Side-chain replacements in an antibody Fv against SdhE

The binder covers a mostly helical surface of the FAD assembly factor SdhE from Reinekea. This surface joins the N-terminal helix to a neighboring patch rich in phenylalanine and methionine, with charged side chains among the nonpolar ones. All structures and binding effects described here are computed, and none is measured.

Target sequence: MLELDVILLPFTEKRYRDLSPEDQRDYHALINCEDQDLFNWFMEKAVCPDPSIRRMVNLVLEHARQG

Starting Fv: VH: QVQLQESGPGLVKPSETLSLTCTVSGGSVSSSYYVWGWIRQPPGKGLEWIGSINSKRKTKYNPSLKSRVTISVDTSKNQFSLKMNSMTAADTAVYYCARQKLVLETGGGPIIGFYFDYWGQGTLVTVSS VL: QSALTQPPSVSGAPGQRVAISCTGSSANIGGVYGVHWYQQLPRTAPKLLIYGNSNRASGVPDRFSGSQSGTSASLVITGLQPEDEADYFCQSGDSSLGAEVFGTGTKVTVL

Modelled complex:
């Protein structure tokens, strides 16, 4: 989805390399989820049941709102 | 500030291919924050979205036009382009390029969507023998 | 057959209030997609007025306001000026079409 790319690509470009190795692994798990699940989580229409992925969703949203 | 300018032929013969280019200045087609779109408007009529492209060359097309439309980007020239095959008189319109930006608001009433924040001046394309 | 329907025209005298409706469905305005509004002066390109239902674009006077409720949106112009005579279009994403959709357009006439 073009919407997801506009949310995720800026985070990948500016924040990813400064993440811990654990956070980088969890980010990869996030981006491998289904587009519809990602869309619903970023819109806060659903809460991801996995705490590690949920934390990554919140970091990406924080970045998207800043910029 | 960002400026967009359409260029290409004003006259196209029926059944031939339209080719238009949008030149971007004051910004970059490579930016991951924006999407780049084509919109058309038949004389005296409304606006129709044709399609969009992002910095990773991912495209999205109007389903009614998808079979005959290709949008591309040339990062070295800071341009993006439209090709539309099999032109007919019904395709006579002013063609606009525009930059798209995402709104994302969360909380009690979440909102998402692309809007067109900067537009080119438009170029008239007439399909005639 | 646009997914977003607007009245063909509205009119008002200088200083008056006019409202332009934009009627959609649960696939667009009634869902999570924001509504955006454009002004098109004669023989010019559209210009962004309102994005995300109610946010004014830079340089747009505060006499322009937008709102959304249910499957409909509204653009309101207060203190109508002669220079507001133009065509106005709403726009939203649409999940069922997988497309960006524009409203049918409304001509505002200043009497």
């Amino acid at each position: 989805m073009l919407e997801l790319d506009v949310i995720l690509l800026p985070f990948t470009e500016k924040r990813y390399r400064d993440l811990s190795p654990e956070d980088q692994r969890d980010y990869h798990a996030l981006i491998n989820c289904e587009d519809q699940d990602l869309f619903n989580w970023f819109m806060e229409k659903a809460v991801c049941p996995d705490p590690s992925i949920r934390r990554m969703v919140n970091l990406v949203l924080e970045h998207a709102r800043q910029g | 500030q960002v400026q967009l300018q359409e260029s290409g032929p004003g006259l196209v013969k029926p059944s031939e291919t339209l080719s238009l280019t949008c030149t971007v200045s004051g910004g970059s087609v490579s930016s991951s924050y924006y999407v780049w779109g084509w919109i058309r408007q038949p004389p005296g009529k409304g606006l129709e979205w044709i399609g969009s492209i992002n910095s990773k060359r991912k495209t999205k097309y109007n389903p009614s036009l998808k079979s005959r439309v290709t949008i591309s980007v040339d990062t070295s020239k800071n341009q993006f382009s439209l090709k539309m095959n099999s032109m007919t008189a019904a395709d006579t319109a002013v063609y606009y390029c525009a930059r798209q930006k995402l709104v994302l608001e969360t909380g009690g009433g979440p909102i998402i969507g692309f809007y067109f924040d900067y537009w080119g001046q438009g170029t008239l394309v007439t399909v005639s023998s | 057959q646009s997914a977003l329907t607007q009245p063909p025209s509205v009119s008002g005298a200088p200083g008056q209030r006019v409202a332009i409706s934009c009627t959609g469905s649960s696939a667009n305005i009634g869902g999570v997609y924001g509504v955006h509004w454009y002004q098109q002066l004669p023989r010019t390109a559209p210009k962004l007025l309102i994005y995300g239902n109610s946010n004014r674009a830079s340089g747009v006077p505060d006499r322009f306001s937008g709102s959304q409720s249910g499957t409909s949106a509204s653009l309101v112009i207060t203190g109508l000026q002669p220079e507001d005579e133009a065509d106005y279009f709403c726009q939203s994403g649409d999940s069922s079409l997988g497309a960006e959709v524009f409203g049918t357009g409304t001509k505002v006439t200043v009497l």

Heavy- and light-chain residues carry the prefixes H: and L:, and target residues carry none. Numbering is sequential along each chain and follows no antibody scheme. Each round is compared with the parent sequence, the best design up to that point.

Round 1 changes H:Lys56 to Leu, H:Lys60 to His and H:Thr106 to Ile. The CDR-H2 lysines rest against Leu9 and Leu2, respectively, and the CDR-H3 threonine hydrogen-bonds to Glu44 and Arg65. Relative to the parent, the set is likely detrimental to binding. H:Leu56 and H:His60 keep the old partners, though H:Lys58 leaves Leu2. H:Ile106 meets Glu44, Leu61 and Arg65 but has no hydroxyl, and the added packing may not repay the lost hydrogen bonds.

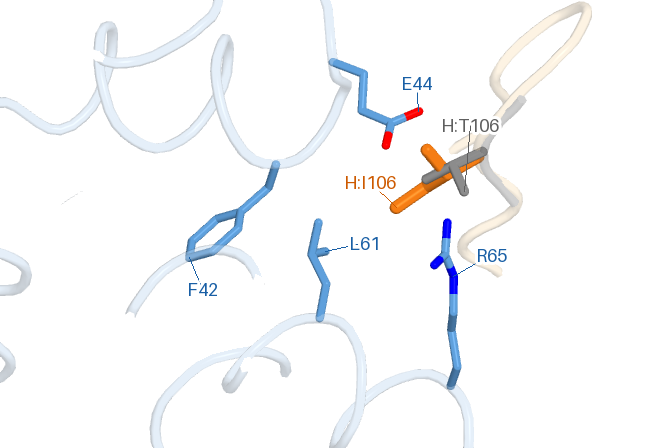
H:Thr106 to Ile beside Glu44, Leu61 and Arg65, with the old side chain gray, the new one orange and the target residues blue. The close-ups each come from a single predicted structure, whose polar contacts are dashed; the text goes by what most predictions agree on, which may be fewer bonds.

Round 2 combines H:Val35 to Thr, H:Phe114 to Met and L:Tyr33 to Phe. The phenylalanine in CDR-H3 lies against Leu2, Glu3 and Val6, while the valine grazes Leu2 and Val6 and the tyrosine grazes Glu3. The predicted interaction loses much of its strength. No reliable bound structure emerges, so the cause is uncertain, although all three changes border the same stretch of helix.

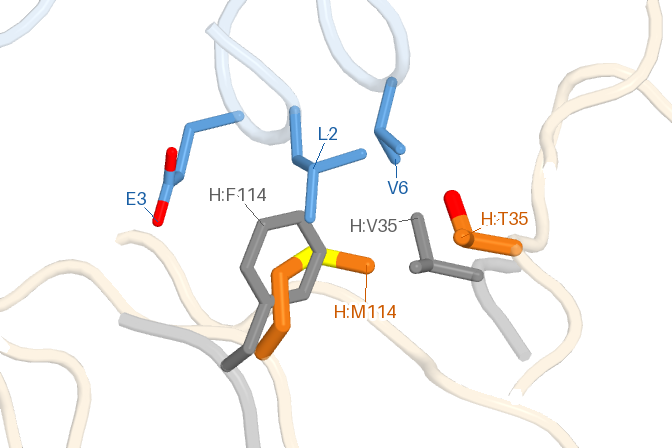
H:Phe114 to Met and H:Val35 to Thr near Leu2, Glu3 and Val6.

Round 3 takes H:Lys60 to Gln, H:Thr106 to Tyr and H:Phe114 to Tyr, altering contacts with Leu2, the Glu44 and Arg65 pair, and the start of the helix. Carrying these, the binder is expected to be severely impaired. Its position on the target is unresolved, leaving the extra bulk of the tyrosines as only one possible cause.

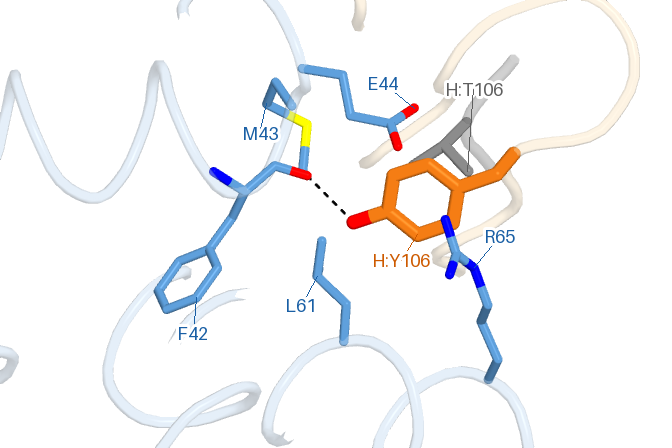
H:Thr106 to Tyr with Met43, Glu44, Leu61 and Arg65.

Round 4 introduces H:Ser32 to Tyr, H:Leu102 to Ile and H:Phe114 to Arg. The CDR-H1 serine sits against Leu9 and Pro10 and hydrogen-bonds to Glu13. The leucine covers Glu3, Val6 and Ile7, next to the phenylalanine's site. The combination is likely very harmful to binding, and no dependable complex is obtained. Arginine might complement Glu3, but its charge could be costly beside Leu2 and Val6.

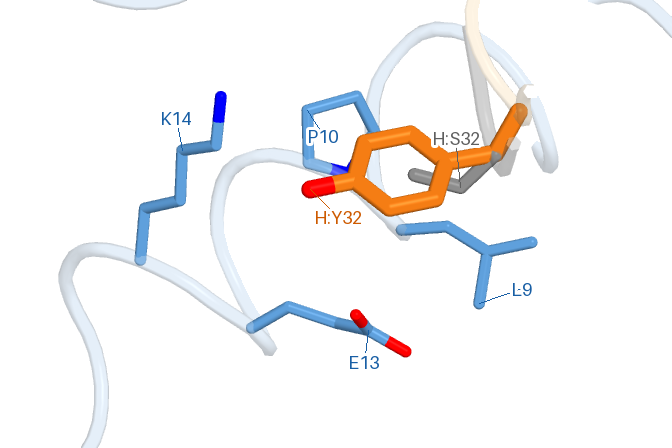
H:Ser32 to Tyr near Leu9, Pro10 and Glu13.

Round 5 changes H:Ser32 to Arg, H:Tyr33 to Phe and H:Gly107 to Asn. The serine bonds to Glu13, the tyrosine leans on Pro10 and the glycine skims Glu44. The modelled interaction weakens sharply, and the binding geometry is left undetermined. Placing a positive charge near Glu13 is evidently not enough in this combination.

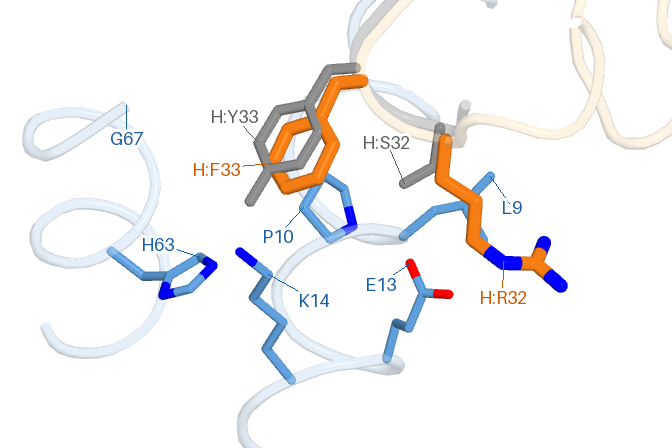
H:Ser32 to Arg and H:Tyr33 to Phe around Leu9, Pro10, Glu13 and Lys14.

Round 6 stays within CDR-H3, with H:Thr106 to Ser, H:Ile111 to Thr and H:Phe114 to Tyr. The isoleucine only brushes Met43, whereas the others engage Glu44 and Arg65, and Leu2, Glu3 and Val6. With these replacements, predicted binding is greatly impaired, and no placement is credible. Serine retains a hydroxyl, so suspicion falls partly on H:Tyr114, shared with round 3, although neither round isolates it.

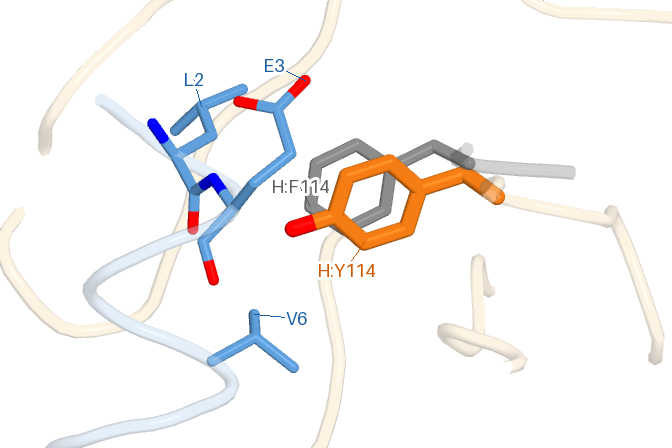
H:Phe114 to Tyr beside Leu2, Glu3 and Val6.

Round 7 makes the replacements H:Ser52 to Thr, H:Pro110 to Tyr and L:Tyr33 to Val. The proline rests on Met43, and the serine and tyrosine lie marginally against Leu2 and Glu3, respectively. The set is likely unfavorable for binding. H:Thr52 remains marginal, H:Tyr110 gives up Met43 for a faint contact with Glu44, and L:Val33 has no stable partner. H:Val35 gains Leu2, but H:Leu102 and H:Ile112 lose Glu3 and H:Leu104 loses Ile7, suggesting that CDR-H3 sits less snugly.

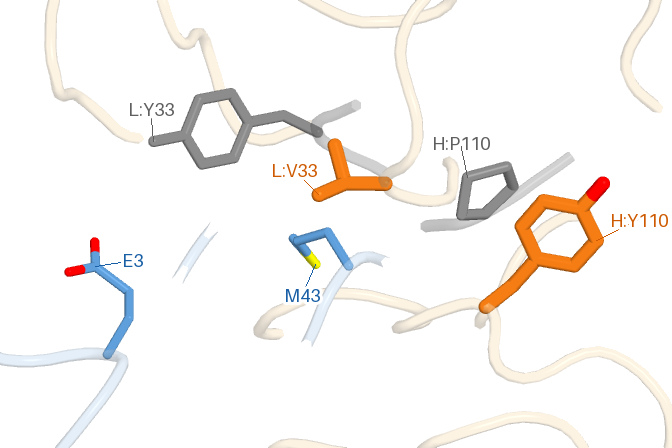
H:Pro110 to Tyr and L:Tyr33 to Val with Met43 and Glu3.

Round 8 combines H:Asn54 to Arg, H:Lys60 to Val and H:Pro110 to Leu. The asparagine hydrogen-bonds to Asp5 and shares Leu2 with the lysine, while the proline meets Met43. The computed interaction falls far below the parent's, with no trustworthy arrangement of the complex. Arginine may be too long for the asparagine's site, but the other changes could equally be responsible.

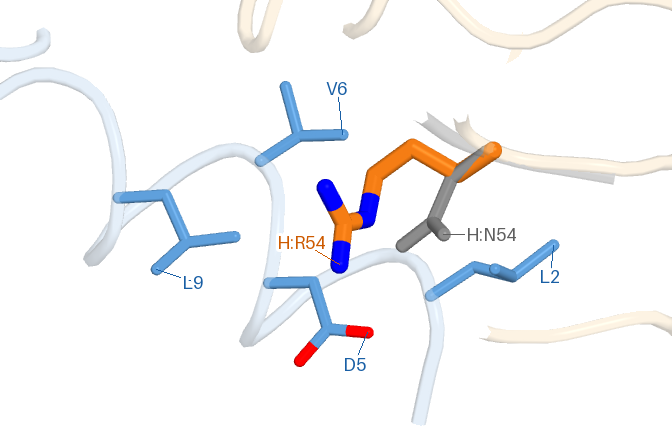
H:Asn54 to Arg near Leu2, Asp5, Val6 and Leu9.

Round 9 changes H:Lys58 to Thr, H:Thr106 to Leu and H:Ile112 to Leu. The lysine touches Leu2 and forms a salt bridge with Asp5, the threonine bonds to Glu44 and Arg65, and the isoleucine spans Glu3, Phe39 and Met43. Carrying these, the binder is predicted to be impaired. H:Leu112 keeps the same partners, but H:Thr58 offers Asp5 only a neutral hydrogen bond, and H:Leu106 merely lies against Met43, Glu44 and Leu61. The polar losses probably outweigh the new packing, which includes H:Val35 on Leu2 and H:Leu104 on Met43.

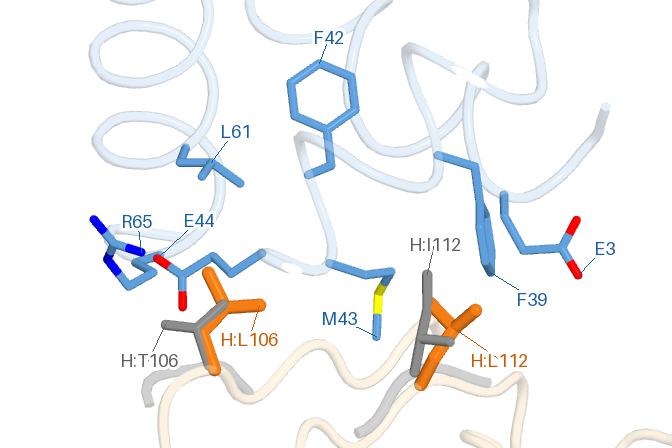
H:Thr106 to Leu and H:Ile112 to Leu among Glu3, Phe39, Met43, Glu44 and Arg65.

Round 10 introduces H:Gly107 to His, H:Ile112 to Phe and H:Phe114 to Leu. The glycine is at the fringe near Glu44, the isoleucine reaches Glu3, Phe39 and Met43, and the phenylalanine covers Leu2, Glu3 and Val6. The set is likely neutral for binding, so the parent is retained. H:His107 makes no lasting contact, H:Phe112 preserves its partners and H:Leu114 keeps only Glu3. H:Lys58 and H:Lys60 leave Leu2 and H:Leu102 leaves Glu3. In possible compensation, H:Val35 closes on Leu2 and H:Asn54 bonds to its backbone.

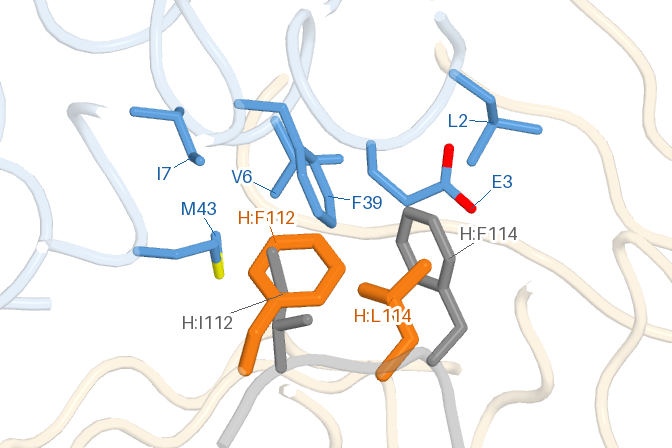
H:Ile112 to Phe and H:Phe114 to Leu with Leu2, Glu3, Val6, Phe39 and Met43.

Round 11 takes H:Ser32 to Ala, H:Leu104 to Ile and H:Ile112 to Val. The serine bonds to Glu13, the leucine touches Ile7 and the isoleucine bridges Glu3, Phe39 and Met43. The predicted interaction loses a great deal of strength. H:Ala32 still meets Leu9 and Pro10 but cannot bond to Glu13, and the shorter H:Val112 no longer reaches Glu3. These losses plausibly dominate, even though H:Ile104 adds Leu61 and H:Tyr33 adds Gly67.

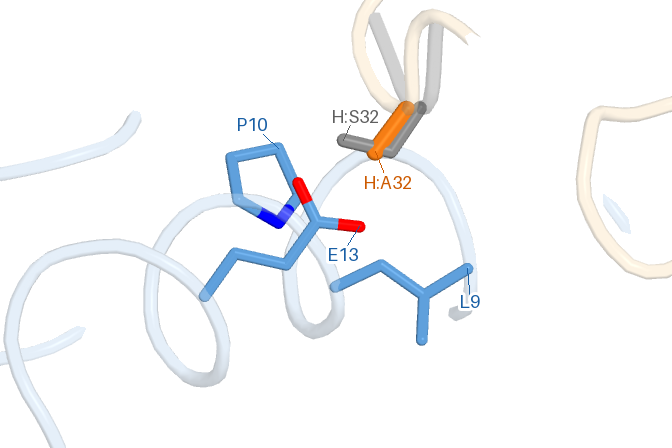
H:Ser32 to Ala beside Leu9, Pro10 and Glu13.

Round 12 combines H:Ser32 to Tyr, H:Ser52 to Thr and H:Thr106 to Ile. H:Ser32 bonds to Glu13, H:Ser52 skirts Leu2, and H:Thr106 bonds to Glu44 and Arg65. In this variant, computed binding is impaired. H:Tyr32 lies against Leu9 and Glu13, and H:Ile106 against Leu61 and Arg65, neither with a hydrogen bond. H:Thr52 stays peripheral and H:Val35 gains Leu2, while H:Leu102 and H:Leu104 both lose Ile7 and the former also loses Glu3. Larger side chains at the edges may displace the center of the interface.

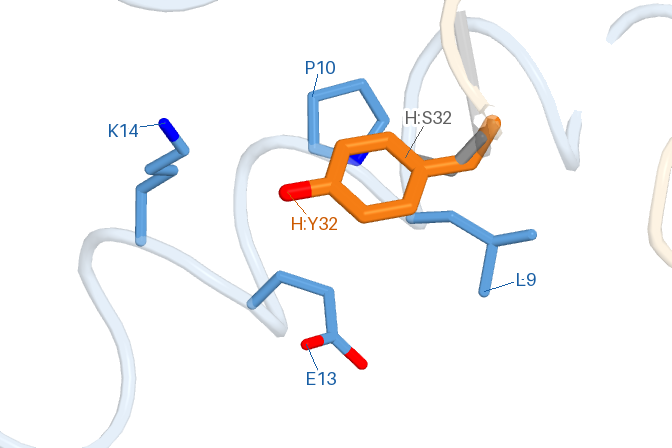
H:Ser32 to Tyr with Leu9, Pro10, Glu13 and Lys14.

Round 13 changes H:Ser31 to Asn, H:Tyr33 to Ser and L:Tyr33 to Arg. The serine has no steady partner, the heavy-chain tyrosine rests on Pro10 and the CDR-L1 tyrosine just reaches Glu3. The set is likely beneficial for binding and becomes the parent sequence. H:Asn31 stays free of the target, and H:Ser33 only grazes Val6 and Pro10. L:Arg33 forms a salt bridge with Glu3 and lies against Phe39. This pairing is the most plausible source of the gain, especially as Glu3 starts out near the like-charged L:Glu100, but it is not tested alone.

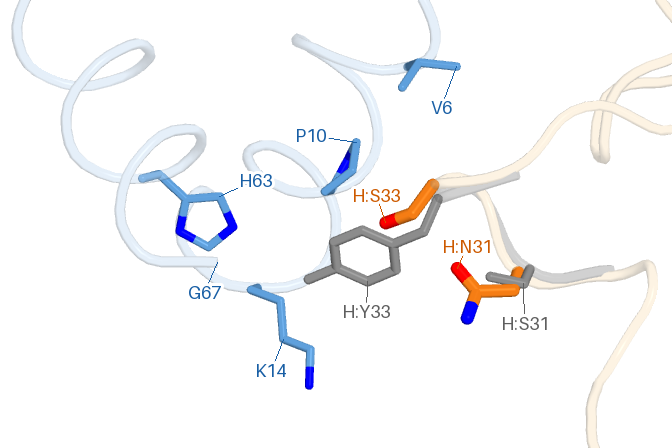
H:Tyr33 to Ser and H:Ser31 to Asn near Val6, Pro10 and Lys14.

Round 14 introduces H:Lys56 to Ile, H:Leu104 to Phe and H:Gly109 to Asp. The lysine touches Leu9, the leucine touches Ile7 and the glycine has no consistent contact. The modelled interaction keeps roughly the strength of the new parent, which stays in place. H:Ile56 retains Leu9, H:Asp109 finds no partner, and H:Pro110 loses a contact with Lys45. H:Phe104 spreads across Ile7, Phe42, Met43, Leu61 and Ala64, and the contacts do not explain why this brings no net gain.

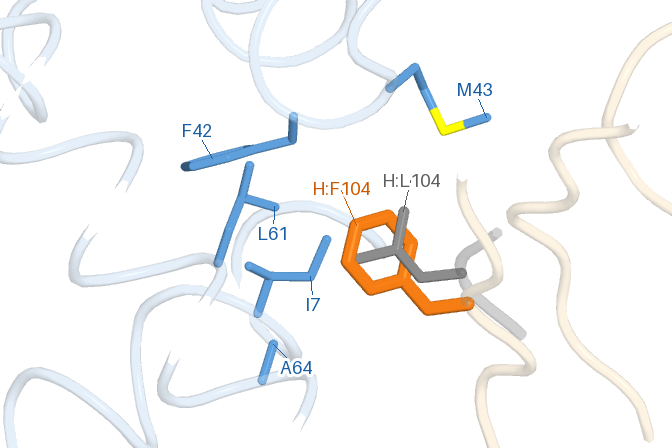
H:Leu104 to Phe among Ile7, Phe42, Met43, Leu61 and Ala64.

Round 15 combines H:Lys56 to Ile, H:Arg57 to Gly and H:Gly108 to Pro. Only the lysine has a steady partner, Leu9. Carrying these, the binder is predicted to be improved, and all three pass into the parent sequence. H:Ile56 still meets Leu9, the other two remain off the target, and H:Leu104 loses Ile7, so the contacts leave the gain unexplained. Isoleucine suits a leucine neighbor but also appears in the neutral round 14. Glycine may ease the CDR-H2 turn, or proline may stiffen CDR-H3.

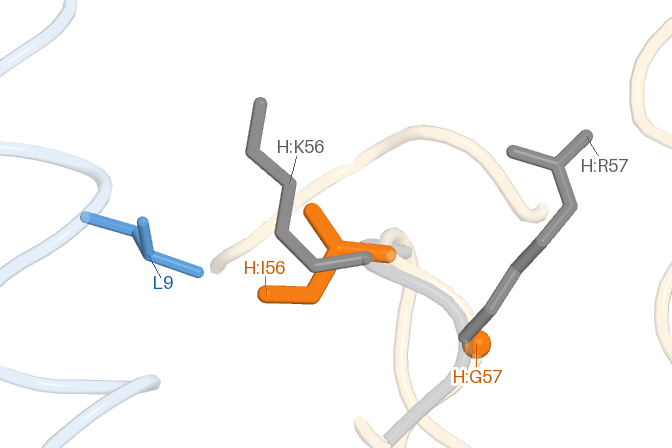
H:Lys56 to Ile and H:Arg57 to Gly beside Leu9.

Round 16 makes the replacements H:Ser32 to Ile, H:Lys60 to Tyr and H:Phe114 to Lys. These disturb the bond to Glu13, a contact with Leu2, and the cover over Leu2, Glu3 and Val6. The set is likely highly detrimental to binding, and the complex cannot be modelled with confidence. Removing a hydroxyl beside an acid and adding a charge at a largely nonpolar site could both contribute.

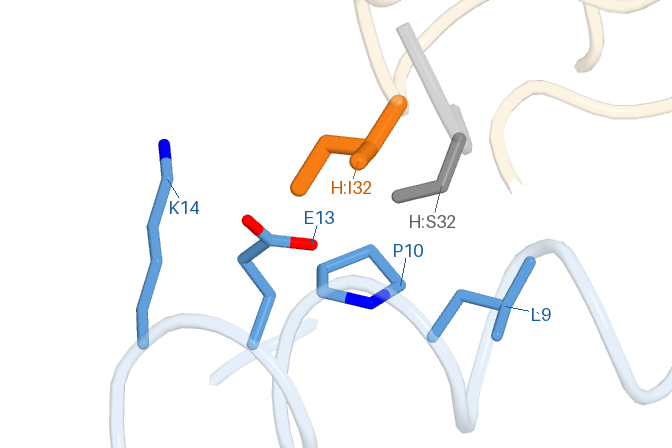
H:Ser32 to Ile near Leu9, Pro10 and Glu13.

Round 17 changes H:Ser32 to Thr, H:Leu102 to Ile and H:Pro110 to Ala. The serine meets Leu9, Pro10 and Glu13, the leucine meets Glu3, Val6 and Ile7, and the proline meets Met43. The predicted interaction loses strength against the parent. All these contacts survive, including the Glu13 hydrogen bond. H:Ala110 even adds Lys45, and H:Gly107 forms a backbone hydrogen bond with Met43. The contacts therefore give no explanation, though altered branching or a looser loop might matter.

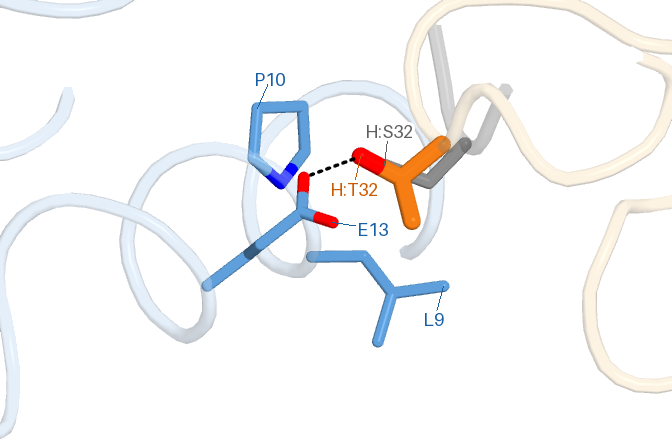
H:Ser32 to Thr with Leu9, Pro10 and Glu13.

Round 18 introduces H:Asn54 to Ser, H:Phe114 to Thr and L:Val32 to Arg. The asparagine engages Leu2 and Asp5, the phenylalanine covers Leu2, Glu3 and Val6, and the valine rests on Phe39 and Met43. With these, the binder is expected to be strongly impaired. H:Ser54 loses the Asp5 hydrogen bond, H:Thr114 hardly reaches Glu3, and L:Arg32 keeps only Met43. H:Ile112 gains Ile7, but H:Lys58 leaves Leu2, H:Thr106 leaves Met43, and L:Glu100 comes close to Glu3. The shorter side chains probably leave the start of the helix poorly covered.

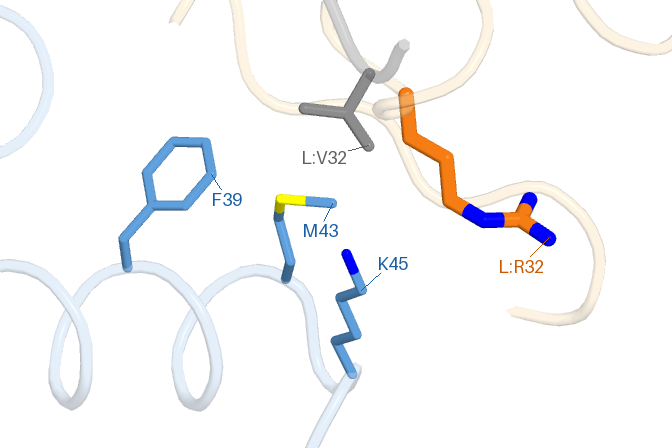
L:Val32 to Arg beside Phe39, Met43 and Lys45.

The best design overall is that of round 15, with a confidently modelled interface and far better predicted binding than the start. It carries H:Ser31 to Asn, H:Tyr33 to Ser, L:Tyr33 to Arg, H:Lys56 to Ile, H:Arg57 to Gly and H:Gly108 to Pro.

Final Fv: VH: QVQLQESGPGLVKPSETLSLTCTVSGGSVSNSSYVWGWIRQPPGKGLEWIGSINSIGKTKYNPSLKSRVTISVDTSKNQFSLKMNSMTAADTAVYYCARQKLVLETGPGPIIGFYFDYWGQGTLVTVSS VL: QSALTQPPSVSGAPGQRVAISCTGSSANIGGVRGVHWYQQLPRTAPKLLIYGNSNRASGVPDRFSGSQSGTSASLVITGLQPEDEADYFCQSGDSSLGAEVFGTGTKVTVL

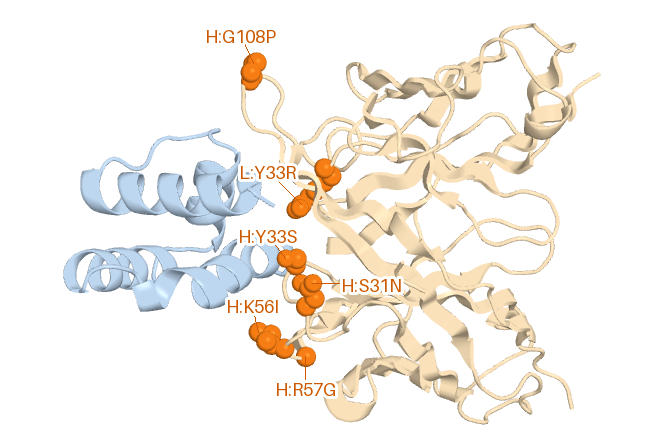
The final complex, with the target pale blue, the binder pale orange and the side chains that differ from the start as orange spheres.

The predictions favor a nonpolar core over Leu2, Val6, Ile7, Phe39 and Met43, supplied by H:Leu102, H:Pro110, H:Ile112, H:Phe114 and L:Val32, with H:Lys60 against Leu2 and H:Ile56 against Leu9. Phenylalanine at H:112 together with leucine at H:114 appears tolerated. Around this core, they favor a partner for each exposed acid: L:Arg33 for Glu3, H:Asn54 and H:Lys58 for Asp5, and the small hydroxyl side chains H:Ser32 for Glu13 and H:Thr106 for Glu44 and neighboring Arg65. They disfavor combinations that trade these polar bonds for bulk, remove the proline at H:110, or put a polar or charged side chain at H:114. Since every round changes several residues, these preferences for individual positions remain inferences.